Client: The target is a YCII-related domain-containing protein from Alphaproteobacteria.

Target sequence: MTRWAVVFEDTPGMLVHRRKFGGEHIAYLEKNSDKILVGGGLRPVPDAPFVGGLWIVEAETYDEVVQLVLEDPYFCPDHRRFKIFFWGKAIDKEVTI

Starting nanobody, numbered sequentially: QVQLQESGGGLVQPGGSLRLSCAASGRISDSPFNSWFRQAPGKEREFVAVAYFEDGKAFYADSVQGRFTVSRDDAKNTVYLQMNSLKPEDTAVYYCAILQLPIGGESTMYWGQGTQVTVSS

Predicted starting complex, target first:
């Protein structure tokens, strides 16, 4: 099983989309929590508006990762761009986030 | 640059079928995904289907699963969306799109102009 990082970069226009679809997005993350192992928003400082997001994904193929991004209620190509990388945990220590 | 042109939209009765076409021209980089989205009046554009050219595997939104099928003609550089068992809820402007996303690269989305599909009696 392969692990991936998805890094989202948003424009300010994404904030409107986040407010509109926030509940559906959270439900989507819960539904897919067996694959989207960790998902969260990015801020430049703790109280600032979100500027993006980060997922750690476990999926067999790149296509599965792309599918997860495209089906996300937050998918918004006018205001959200993304990159997908192979990702590896550097040490064996178990973590709970 | 990638240019996309949809065709095949129109008016159809509930239960009917339509086939949309998306002709692509221009340079396509590595890892292209062909996709279909739709936008009903007053709603946001929503995902319909995506296919990866290299392995032909396709994924569909739950609302269209089993009714819609993506296919392609490599010689014509054309992707199709076969829409069967159409419902009034499928009424929308349908867009084809190409997502170019090499691993480690930034996502780039190219959109067609859209084609209207209207399902009504």

Consultant: All structures and changes in binding here come from prediction, not measurement.

Client: The first trial changes the binder's Tyr52 to Val in CDR2, with Gly105 to Asp and Ser107 to Tyr in CDR3. What happens?

Consultant: A large predicted loss. Tyr52 originally rests against the target's Asp63, while Ser107 hydrogen-bonds to the backbone of target Phe82, something a bulky ring could disrupt. The variant has no reliable placement, so the cause is uncertain.

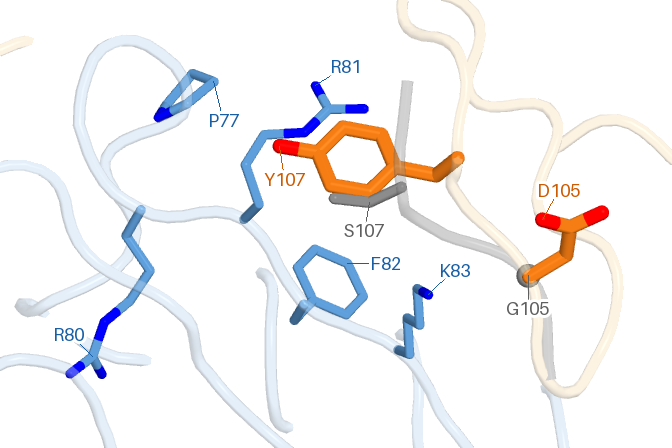
Ser107 to Tyr and Gly105 to Asp near target Arg81, Phe82 and Lys83, with old side chains gray, new ones orange and target residues blue. Only one of the repeated predictions is pictured each time, with dashes for its possible hydrogen bonds; the text follows the consensus of the predictions, so the two can differ.

Client: What about Gly105 to Leu alone?

Consultant: Predicted affinity is lower, and the binding mode becomes uncertain. Gly105 only grazes the target's Phe82 and Lys83, so contacts explain little. Perhaps the loop needs glycine's flexibility.

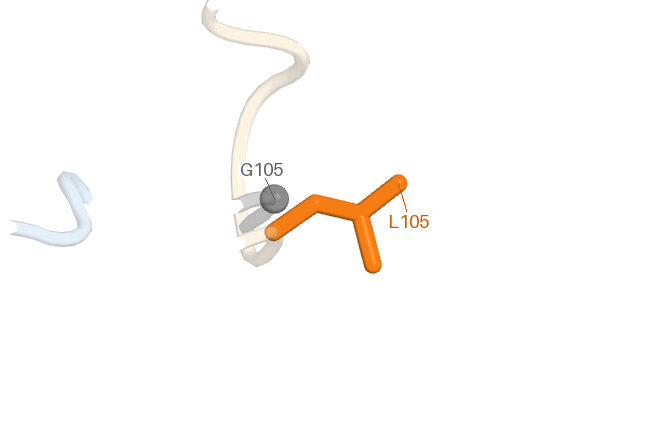
Gly105 to Leu, with no target residue near enough to draw.

Client: And its neighbor, Gly104 to Asp?

Consultant: That is expected to hurt greatly. Gly104 pairs backbone to backbone with Ile84 on a target strand. No dependable complex emerges with aspartate, whose side chain may obstruct that close approach.

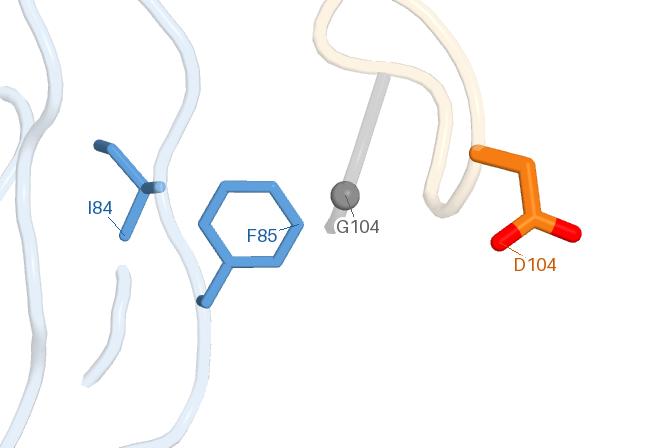
Gly104 to Asp, overlaid on the earlier pose beside target Ile84 and Phe85.

Client: How do Ile103 to Pro, Glu106 to Thr and Met109 to Thr fare, all in CDR3?

Consultant: They bring a large predicted gain, making this the current lead. Pro103 gives up isoleucine's packing on the target's Tyr62 and Phe86. Thr106 still lies against target Arg81 and Lys83, losing a salt bridge to Arg81 but also a likely repulsion from target Glu9. Position 109 moves from target Phe75 to Pro77.

The whole binder shifts: its Glu44 leaves target Lys20 and Phe21, and its Arg45 forms a salt bridge with target Asp78. Charge relief and a stiffer loop may contribute, but no replacement can be credited alone.

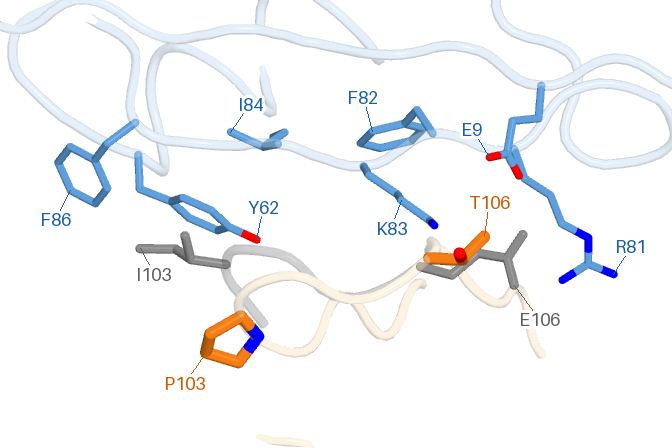
Glu106 to Thr and Ile103 to Pro, with target Glu9, Tyr62, Arg81, Lys83 and Phe86.

Client: From there, what of Tyr52 to Phe and Phe59 to Trp in CDR2, plus Thr109 to Glu?

Consultant: The combination is computed to be highly unfavorable, with no trustworthy pose. In the current lead, Tyr52 hydrogen-bonds to the target's Glu71, which phenylalanine's ring cannot do. Tryptophan might also crowd Glu71, and glutamate puts a charge by nonpolar target Pro77.

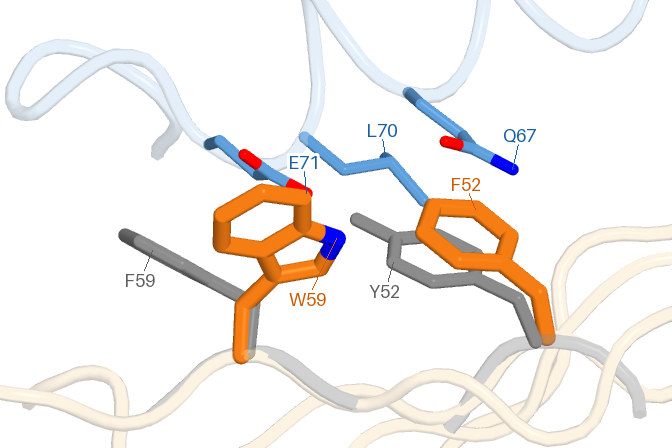
Tyr52 to Phe and Phe59 to Trp, overlaid on the earlier pose near target Gln67, Leu70 and Glu71.

Client: Suppose Tyr52 to Phe comes with Asp55 to Thr in CDR2 and Leu101 to Ala in CDR3?

Consultant: Predicted affinity is much lower. Besides Tyr52's hydrogen bond, this risks Asp55's bond to target Gln67 and Leu101's packing on target Tyr62, Phe82 and Ile84. Without a credible model, their effects cannot be separated.

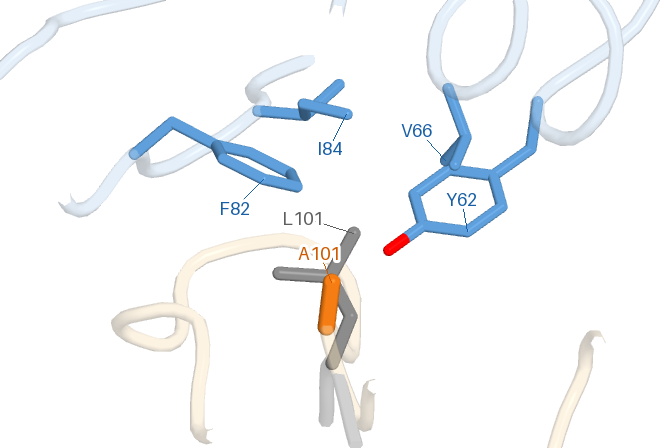
Leu101 to Ala among target Tyr62, Val66, Phe82 and Ile84.

Client: How about Phe59 to Val, Gly105 to Glu and Ser107 to Thr?

Consultant: These are expected to reduce affinity sharply, and the position of the binder is unresolved. Valine may fall short of target Glu71, which Phe59 touches. Threonine keeps a hydroxyl, but its extra methyl could disturb the pairing with target Phe82. The flexible glycine goes too.

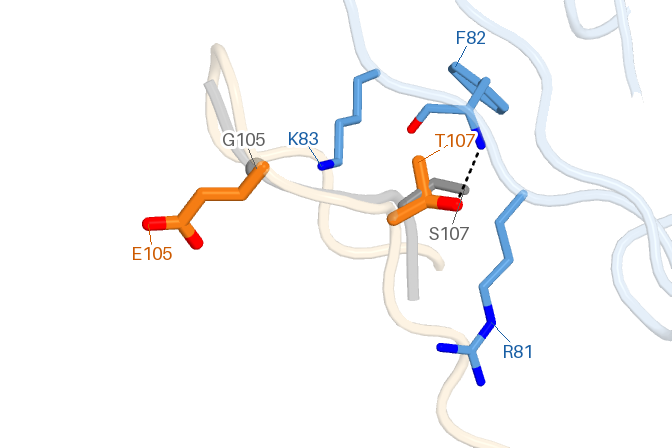
Ser107 to Thr and Gly105 to Glu beside target Arg81, Phe82 and Lys83.

Client: What does Phe33 to Tyr do in CDR1?

Consultant: It is expected to help, and becomes the current lead. The ring keeps its packing on Val66 and Leu70 of the target helix and adds a hydrogen bond to Asp63. Tyrosine seems well suited to a greasy patch with an acidic rim.

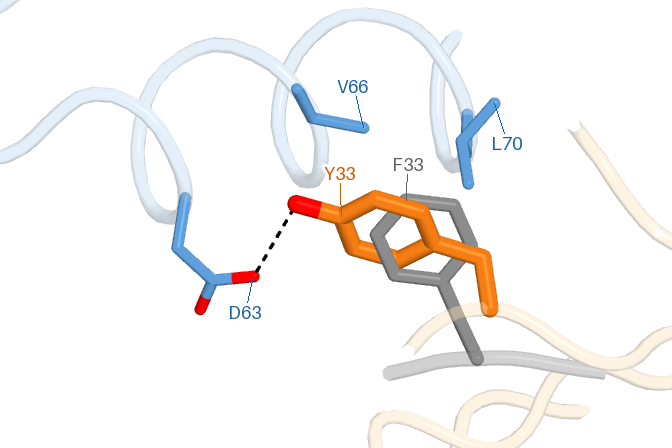
Phe33 to Tyr beside target Asp63, Val66 and Leu70.

Client: And Tyr33 to Phe, with Leu99 to Ile and Ser107 to Leu in CDR3?

Consultant: A steep predicted loss, with no settled binding mode. The hydroxyl that bonds to target Asp63 disappears, as does the one by target Phe82. Isoleucine's earlier branching may also fit poorly where Leu99 meets target Leu70 and Phe82.

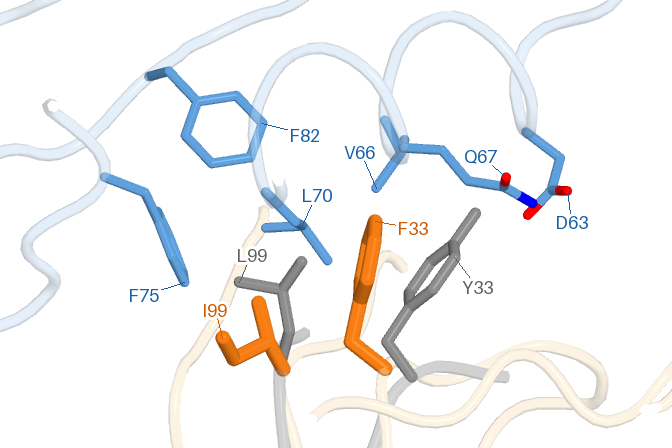
Tyr33 to Phe and Leu99 to Ile, overlaid on the earlier pose near target Asp63, Leu70 and Phe82.

Client: What follows from Val50 to Thr in CDR2, Asp55 to Asn and Gly104 to Leu?

Consultant: They are computed to be strongly unfavorable, and no convincing complex forms. Val50 merely brushes target Leu70, and asparagine could in principle keep the bond to target Gln67. Gly104 now touches the strand only lightly, but remains a suspect because replacing it alone was costly earlier.

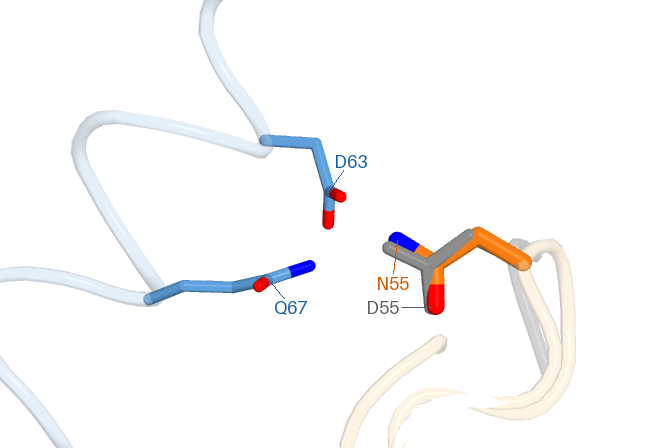
Asp55 to Asn, overlaid on the earlier pose near target Asp63 and Gln67.

Client: Then Tyr52 to Leu, Leu99 to Phe and Ser107 to Asp?

Consultant: Predicted affinity falls a long way, leaving the pose in doubt. Leucine cannot reproduce Tyr52's bond to target Glu71, phenylalanine may crowd target Leu70 and Phe82, and aspartate brings a charge to the backbone pairing. Any could matter.

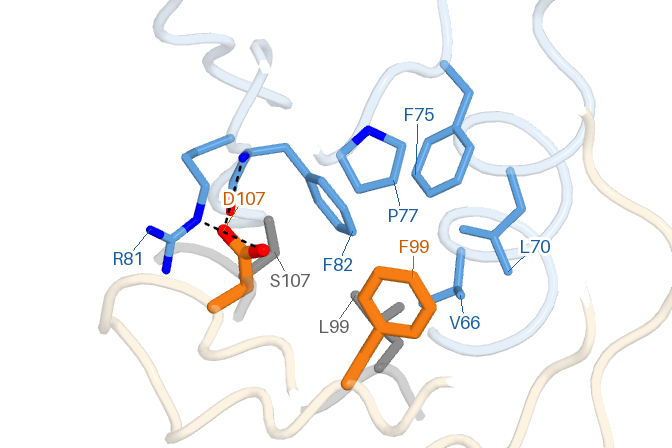
Ser107 to Asp and Leu99 to Phe near target Leu70, Arg81 and Phe82.

Client: What about Phe59 to Leu, Leu101 to Ile and Gly105 to Asp?

Consultant: The set is expected to hurt badly. Leu59 still touches target Glu71, though Tyr52 stops packing there. Ile101 keeps its backbone bond to target Tyr62 and its contact with Phe82, but trades packing on Tyr62 and Ile84 for Val66. Asp105 hardly reaches the target. With Pro103 and Gly104 even gaining contacts, these changes do not readily explain the loss.

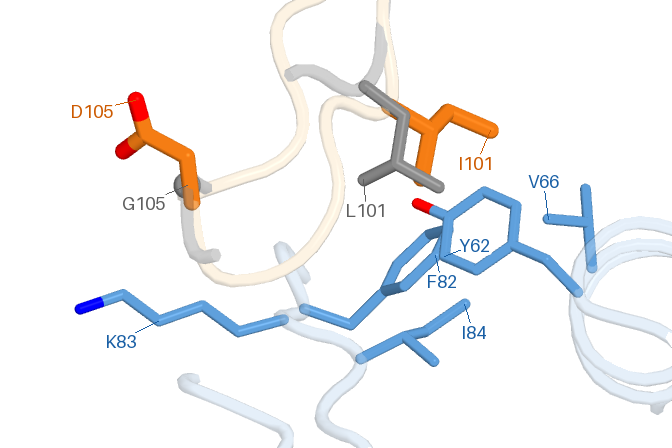
Leu101 to Ile and Gly105 to Asp near target Tyr62, Val66, Phe82 and Ile84.

Client: And Glu54 to Ile and Lys57 to Arg in CDR2, with Leu101 to Ala?

Consultant: Together they are expected to enhance affinity, giving a new current lead. Neither Glu54 nor Lys57 has a stable target contact beforehand. Ile54 now packs on target Asp63, while Arg57 hydrogen-bonds to target Gln67 and forms a salt bridge with Glu71. Less negative charge plausibly suits this acidic helix.

Ala101 packs only on target Phe82 but keeps the backbone bond to Tyr62. The binder's Pro102 and Pro103 now engage Tyr62 too, and Gly104 pairs with target Ile84 again. The smaller residue may let the loop settle closer, although its own contribution is unknown.

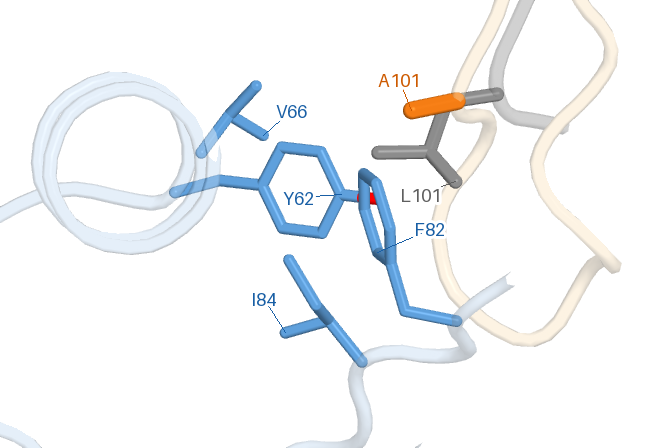
Leu101 to Ala, surrounded by target Tyr62, Val66, Phe82 and Ile84.

Client: How do Tyr33 to Phe, Leu99 to Phe and, also in CDR3, Pro102 to Arg compare?

Consultant: They give a large predicted loss. Phe33 packs on the helix but cannot hydrogen-bond to target Asp63. Phe99 keeps target Leu70, yet leaves Phe82 for Phe75 and Pro77. Arg102 retains the backbone bond to target Tyr62, though the loop may miss proline's rigidity.

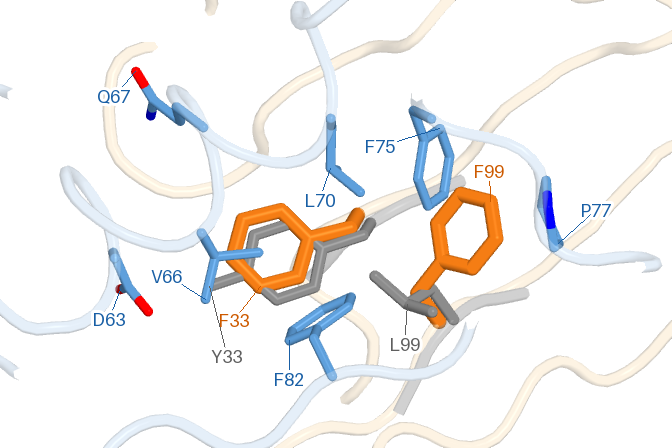
Tyr33 to Phe and Leu99 to Phe near target Asp63, Leu70, Phe75 and Phe82.

Client: What about Asp55 to Gly by itself?

Consultant: It is computed to be unfavorable. Glycine removes a like-charge encounter with target Asp63, but also the hydrogen bond to Gln67, and makes no lasting contact. That bond, or aspartate's shaping of the loop, apparently outweighs the repulsion.

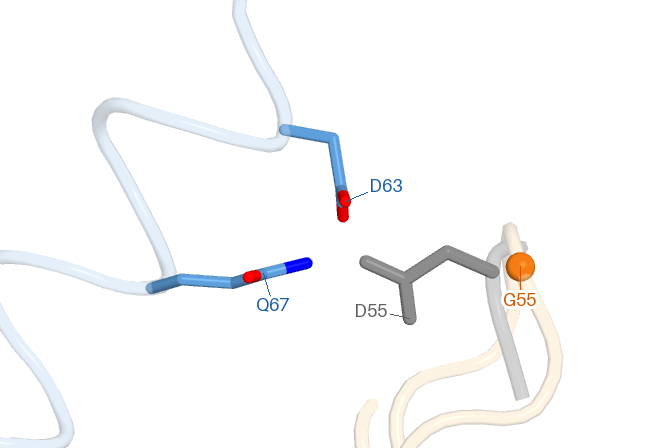
Asp55 to Gly near target Asp63 and Gln67.

Client: And Tyr52 to Gln, Arg57 to Lys and Phe59 to His?

Consultant: Predicted affinity is far lower. His59 still meets target Glu71, but Gln52 and Lys57 both lose hold of Gln67 and Glu71. The binder's Ile54 and Asp55 also let go, suggesting that the CDR2 contacts support one another.

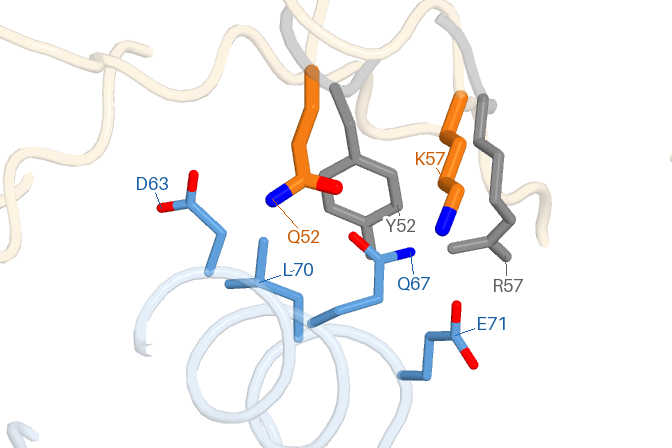
Tyr52 to Gln and Arg57 to Lys near target Asp63, Gln67 and Glu71.

Client: Which design is best overall?

Consultant: The one carrying Phe33 to Tyr, Glu54 to Ile, Lys57 to Arg, Leu101 to Ala, Ile103 to Pro, Glu106 to Thr and Met109 to Thr. It shows a large predicted gain over the start, with a confidently modelled interface.

Final sequence: QVQLQESGGGLVQPGGSLRLSCAASGRISDSPYNSWFRQAPGKEREFVAVAYFIDGRAFYADSVQGRFTVSRDDAKNTVYLQMNSLKPEDTAVYYCAILQAPPGGTSTTYWGQGTQVTVSS

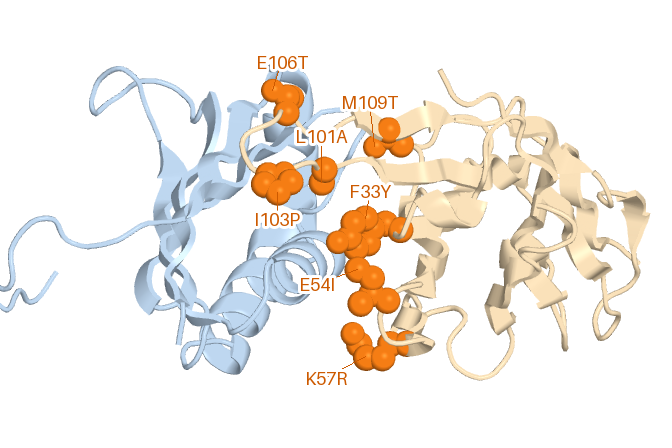
The final complex, with the target pale blue, the binder pale orange and side chains that differ from the start as orange spheres.

Client: So what does this target want from a binder?

Consultant: Along its helix, the predictions favor nonpolar packing edged with hydrogen bonds: binder Tyr33 over target Val66 and Leu70, bonding to Asp63, and binder Tyr52, Asp55 and Arg57 engaging Gln67 and Glu71, flanked by Ile54 and Phe59.

Along its strand, they favor a compact CDR3, with Leu99 and Ala101 against target Phe82, prolines by Tyr62, neutral Thr106, and Gly104 and Ser107 pairing with the backbone. The binder's Phe37, Thr109 and Trp111 cover target Pro77, while Arg45 pairs with Asp78.

The predictions argue against replacing either glycine at 104 and 105, dropping Tyr33's hydroxyl or removing Asp55's side chain. Changes at Tyr52, Phe59, Leu99 and Ser107 also look risky, though that evidence comes only from combined replacements.